The target is ribonuclease P protein component 1.

Target sequence: MRTKYNIARHELIGLDVAVMRSRNKSQVGLKGKIVDETAKTIIIGLNGNAEKSKRRVIPKAGTIFRVALDKGKVDIDGDIILGRPEDRIKKKLKKM

Starting binder sequence: SYDEGLTDDQEQQAIAYANMTRDKGLDEVGEDASDEELLNAMADHLRDAARENGIPKKISQFIVYLMVKMVVGDNPRMIERLLRRAGLPQ

Predicted starting complex, target first:
Amino acid sequence: MRTKYNIARHELIGLDVAVMRSRNKSQVGLKGKIVDETAKTIIIGLNGNAEKSKRRVIPKAGTIFRVALDKGKVDIDGDIILGRPEDRIKKKLKKM
Amino acid sequence: SYDEGLTDDQEQQAIAYANMTRDKGLDEVGEDASDEELLNAMADHLRDAARENGIPKKISQFIVYLMVKMVVGDNPRMIERLLRRAGLPQ
């Protein structure tokens, strides 16, 4: 179950997201579904469309994302999800 | 990796180039074009931008990485090909 407290340790692909704040004002209000992720960026399919013509790259740092989670929408500071997805998930497993 | 050693400003610049080349590439080749046609057009627009404005070597790999990631996902071979097409350093 993904929550605001553990979201940095989970795969983000497939989550519904909206950009609430950004250093680039033209990105504020973009919304869609996360289709890919890098260490420092999120790639979204606008309005839930994963086609390449609808994809946008959004920086994590300096961005506030509104993410639809199991219990509702929460605002997440992009700084808490910095890092390659494999490193975030793998580090959790390696600390066993 | 491709974003290693970049400042926040350099990352923002690379992201802007990747999104700009995608928009210009789509305008040129259309939404029904193949992934390769789109990527080639994006690289050509990146080459034009690099010639006009100068793109730091530091960010060129990250720009192309984001371009490829956005269109087809992870494909290191495509990244190398597009860097060469854009006249940018490996």

All structures and changes in binding described here are computed predictions, not laboratory measurements.

The first trial changes D to S at position 35, in helix 2 of the binder, where D35 rests against the target's K52 and forms a salt bridge with it. The variant is predicted to preserve affinity. S35 only grazes K52, which suggests that the ion pair contributes little. The starting design remains the baseline, the best design so far, on which each replacement is made.

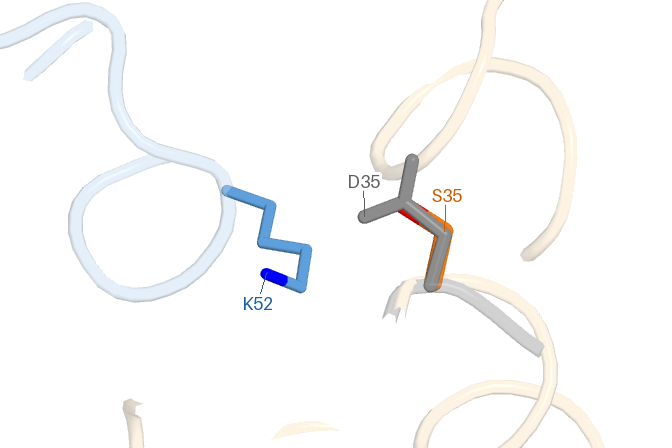
D to S at position 35 near target K52, with the old side chain in gray, the new one in orange and the target in blue. The close-ups each come from a single predicted structure, whose polar contacts are dashed; some don't hold up in repeat predictions, and the text doesn't count them.

The next replacement is M to E at position 70, in helix 3. M70 lies against target R55 and V57, and its backbone hydrogen-bonds to R55. As a result of the change, predicted affinity falls sharply, and M70 stays. No reliable bound arrangement emerges. Burying a carboxylate beside V57 probably costs more than the nearby arginine can repay.

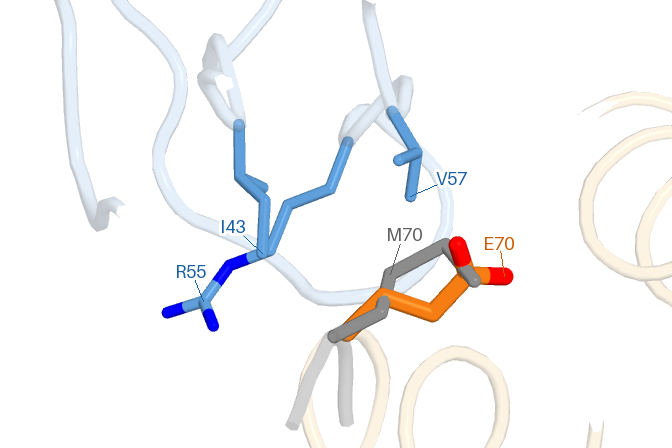
M to E at position 70, with target I43, R55 and V57.

K to R at position 69 alters a lysine that touches target D36, T38 and I43 and pairs its charge with D36. Adding this replacement is expected to tighten binding, and the variant becomes the baseline. R69 keeps the salt bridge and the T38 contact and adds a hydrogen bond to the backbone of target E37, while the backbone of binder D3 bonds to target K40. Arginine's broad guanidinium group plausibly helps by engaging two acceptors at once.

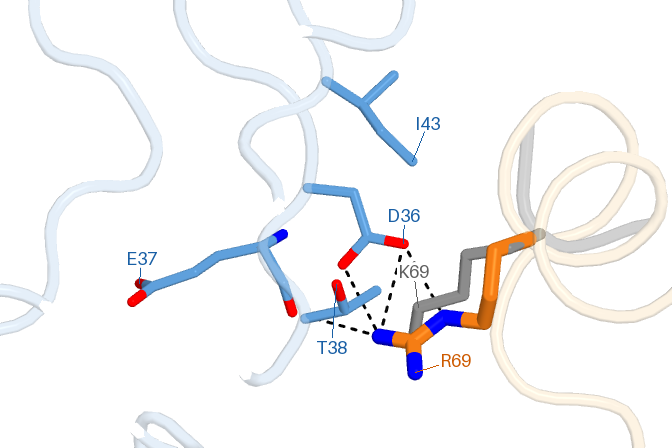
K to R at position 69, with target D36, E37, T38 and I43.

M to W at position 70 revisits the methionine that covers target R55 and V57. This variant is predicted to lower affinity greatly and is set aside. The complex cannot be modelled with confidence. Since tryptophan is also hydrophobic, the site seems to need methionine's slim, flexible shape as well as its nonpolar character.

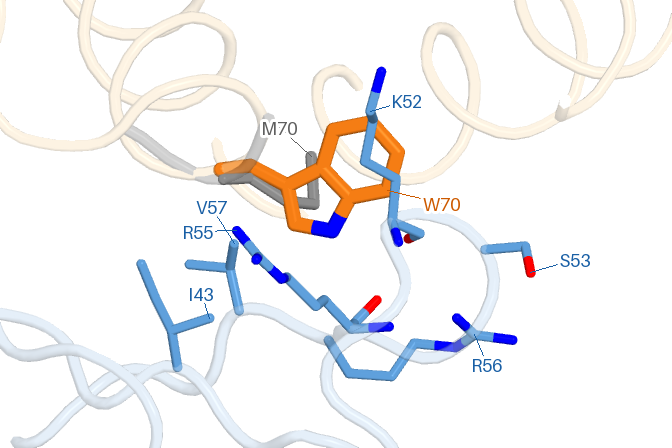
M to W at position 70, with target I43, K52, S53, R55, R56 and V57.

One helical turn away, L to A at position 66 shortens a side chain that meets target V57. With this replacement, computed affinity drops steeply, so L66 is retained. The variant has no dependable placement on the target. A methyl group is probably too short to reach V57 and leaves a gap in the nonpolar contact.

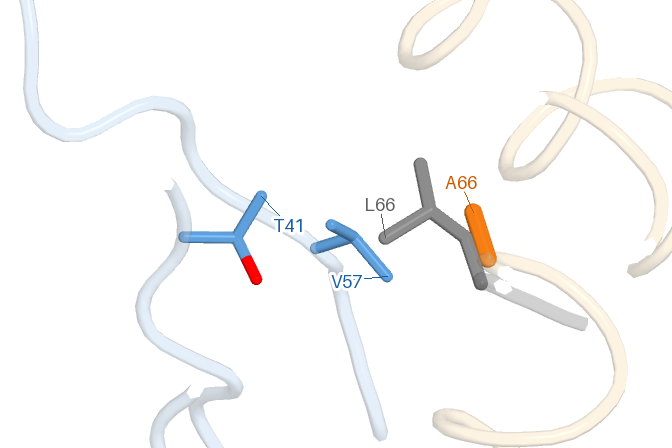
L to A at position 66, with target T41 and V57.

In helix 1, I to F at position 15 replaces a residue nestled among target T41, V57 and P59. The change is expected to make binding much weaker and is dropped. F15 touches T41 and P59 but not V57. Binder L66 also loses V57, Q12 leaves target R23, and D3 trades its hydrogen bond to target K40 for a salt bridge. The ring appears too bulky to fit without disturbing its neighbours.

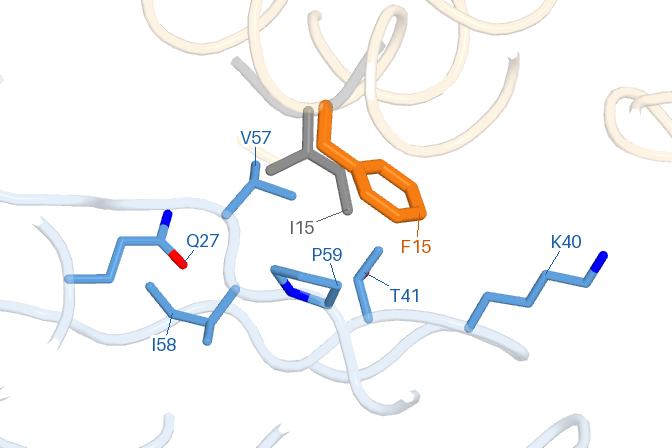
I to F at position 15, with target Q27, K40, T41, V57, I58 and P59.

E to Y at position 11 exchanges a glutamate that lies along target K40 and forms a salt bridge with it. The variant is predicted to lower affinity, and the baseline stands. Y11 contacts target K40 and T41 and hydrogen-bonds to their backbones, but binder D3 loses its hold on K40 entirely. The new bonds may not make up for the cost of accommodating the ring.

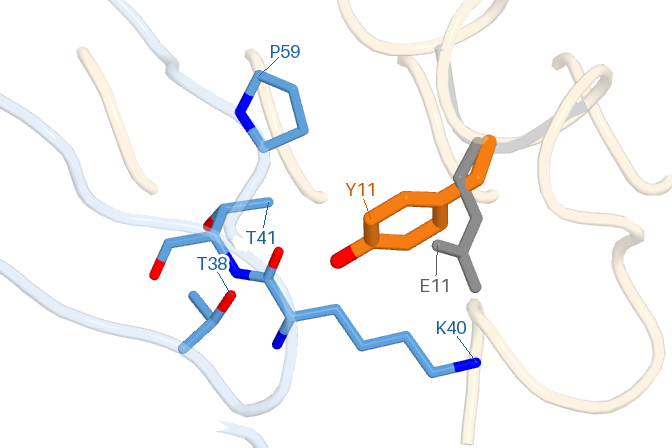
E to Y at position 11, with target T38, K40, T41 and P59.

E to I at position 11 replaces the same charged partner of target K40. As a result, predicted affinity increases greatly, and I11 joins R69 in the baseline. I11 rests on K40, and binder D3 stays in contact with that lysine, though without its backbone hydrogen bond. Lysine has a long hydrocarbon stem, and a compact nonpolar partner seems to suit it better here than either an opposite charge or a large ring.

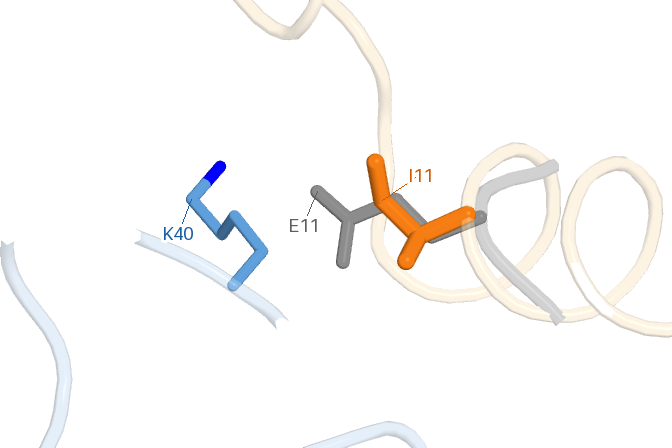
E to I at position 11, with target K40.

E to P at position 31 changes a binder loop residue that touches target S53. Adding the proline is expected to weaken binding, so E31 remains. P31 lacks the S53 contact and merely brushes target K52. Proline restricts backbone geometry and may hold this loop in a less suitable shape.

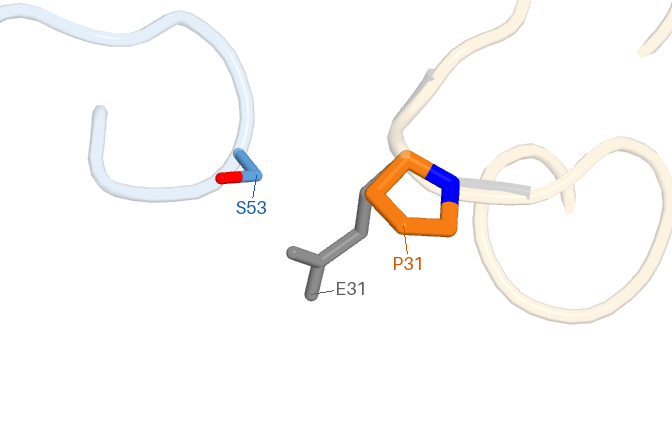
E to P at position 31, with target S53.

L to F at position 66 enlarges the side chain facing target V57. This variant is computed to have far lower affinity and is not kept. F66 meets target T41 instead. Binder I15 loses T41, and hydrogen bonds from binder N19 and V71 to target V57 and R55, respectively, disappear. New contacts by binder D3 and E4 apparently cannot compensate. Taken with the alanine trial, this points to a space sized for leucine.

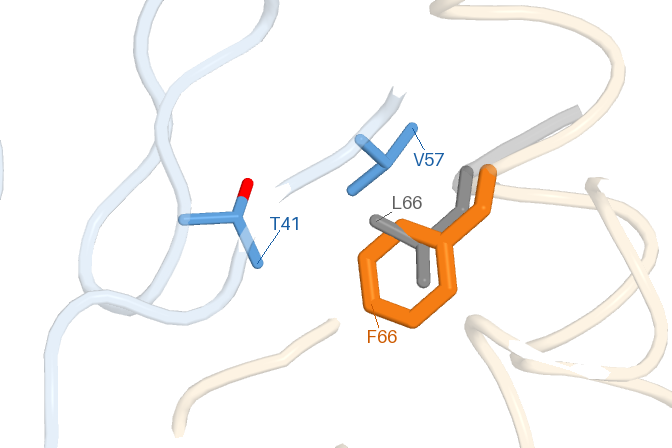
L to F at position 66, with target T41 and V57.

D to Y at position 9 replaces a helix 1 aspartate that forms a salt bridge with target R23. Predicted affinity decreases as a result, and D9 is kept. Y9 finds no lasting partner, and binder Q12 loses contact with R23. Binder D8 takes over the salt bridge, but seems an incomplete substitute for the original arrangement.

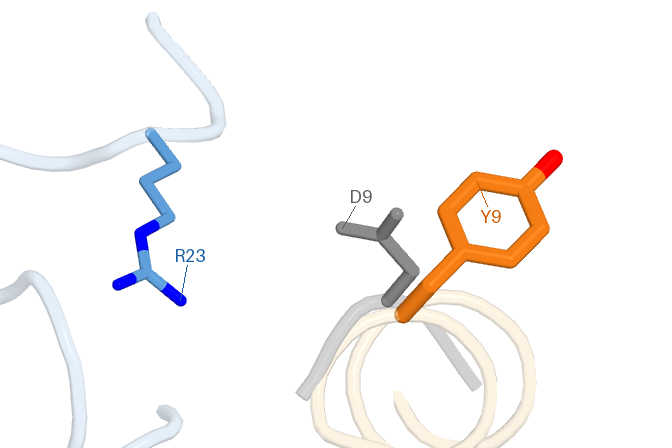
D to Y at position 9, with target R23.

Farther along helix 1 comes R to Y at position 22. R22 hydrogen-bonds to the backbone of target R55 and lies against target R56, bringing like charges together. The replacement is expected to make binding tighter and enters the baseline. Y22 keeps the hydrogen bond and settles against target K54 and R55. Binder N19 and D23 gain contacts with R56, and N19 with target V57, while L26, E31 and A33 lose contacts with the target's K52–S53 loop. Relief of charge repulsion and the ring's packing may both contribute.

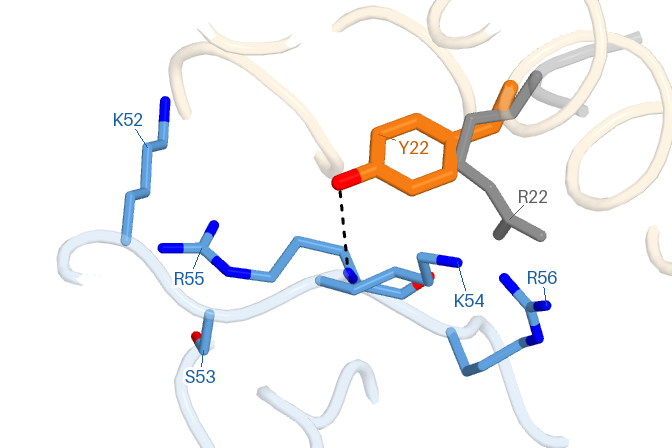
R to Y at position 22, with target K52, S53, K54, R55 and R56.

R to K at position 81 concerns a helix 4 residue with no persistent target contact. The variant is predicted to leave affinity about the same and is not adopted. K81 does not engage the target either, which probably explains why exchanging one positive side chain for another matters little.

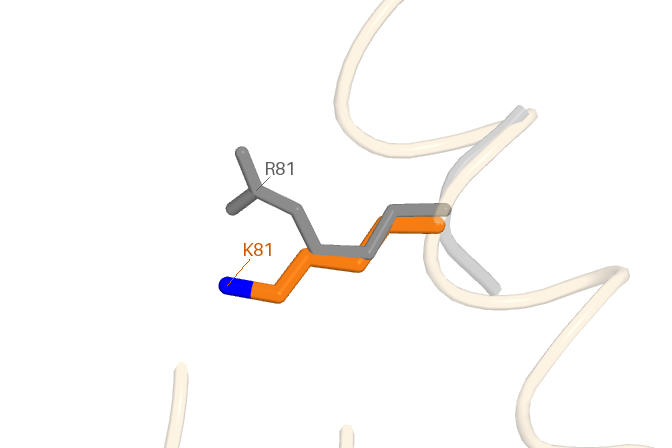
R to K at position 81, with no target residue near enough to be drawn.

Y to E at position 22 replaces the tyrosine that lies on target K54 and R55 and bonds to the R55 backbone. Computed affinity decreases, so Y22 stays. E22 keeps these contacts and adds a salt bridge to target R56, while binder D23 gains one to K54. The contacts alone do not explain the decline. Exposed ion pairs compete with water and may be worth less than an aromatic surface.

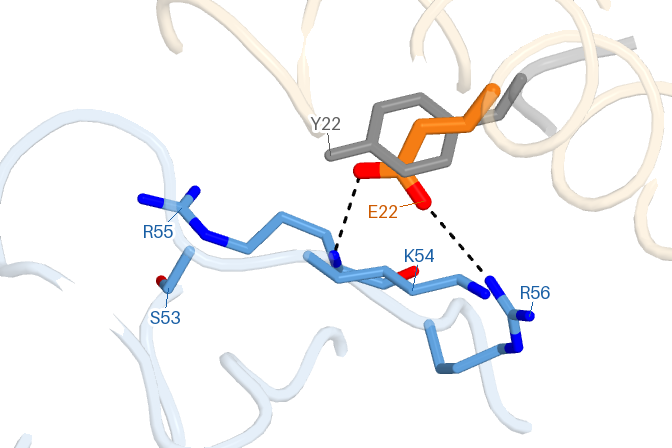
Y to E at position 22, with target S53, K54, R55 and R56.

L to G at position 26 removes a helix 1 side chain that, in the current baseline, leans on target K54. The replacement is expected to make little difference to binding, and the baseline keeps L26. G26 makes no stable contact with the target, so the leucine's contact appears dispensable.

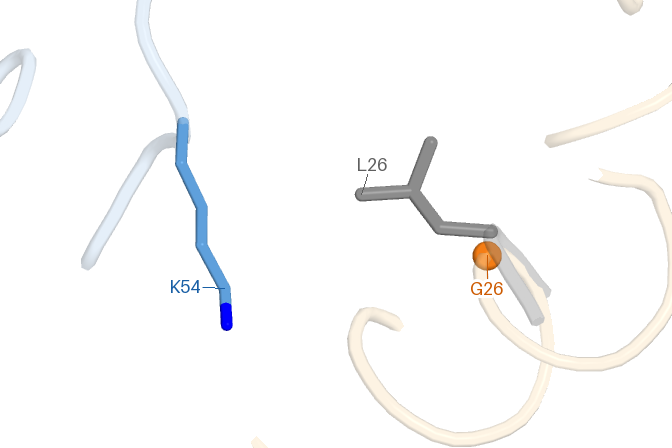
L to G at position 26, with target K54.

I to V at position 59 trims a helix 3 residue that has no regular partner on the target. This variant is predicted to preserve affinity, and the baseline is unchanged. V59 likewise stays out of the interface. A salt bridge appears between binder D23 and target K54, with no evident benefit.

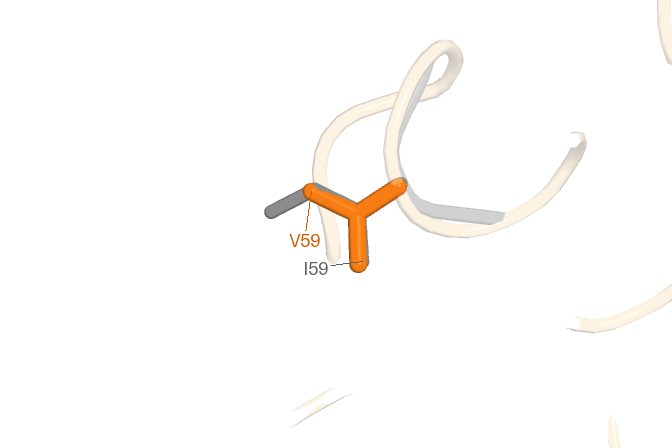
I to V at position 59, with no target residue close enough to show.

The best design overall carries K to R at position 69, E to I at position 11 and R to Y at position 22. It is predicted to bind far better than the starting design, and its interface is modelled with confidence.

Final binder sequence: SYDEGLTDDQIQQAIAYANMTYDKGLDEVGEDASDEELLNAMADHLRDAARENGIPKKISQFIVYLMVRMVVGDNPRMIERLLRRAGLPQ

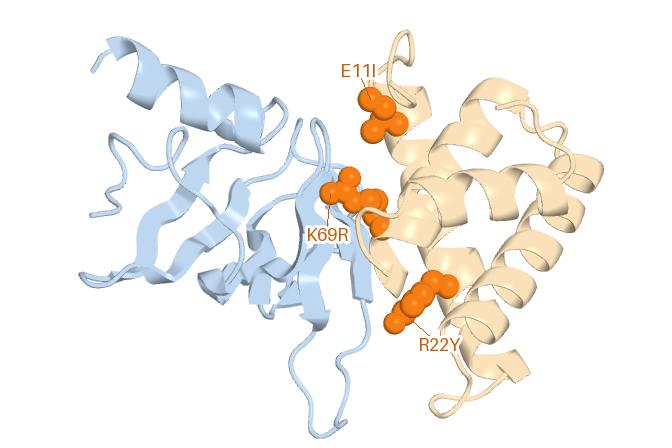
The final complex, with the target in pale blue, the binder in pale orange and the side chains that differ from the start as orange spheres.

The predictions favor a binder that surrounds target V57 with closely fitted, nonaromatic hydrophobic side chains: I15, L66 and M70. Aromatic rings at any of these positions, truncation to alanine at 66 and a negative charge at 70 are all strongly disfavored. Around this core, the preferred design hydrogen-bonds to the target's backbone through N19, Y22 and R69. Position 69 does better with arginine than lysine beside target D36, position 11 with a compact hydrophobe against target K40, and position 22 with a neutral aromatic residue than with either charge tried.

Salt bridges are best judged site by site. The predictions favor keeping binder D9 opposite target R23, yet the pair at position 35 is dispensable, the one at 11 is worth trading for isoleucine, and the one available at 22 does not make up for losing tyrosine. They also argue against proline at position 31, while the replacements tried at 26, 59 and 81 leave predicted binding about where it is.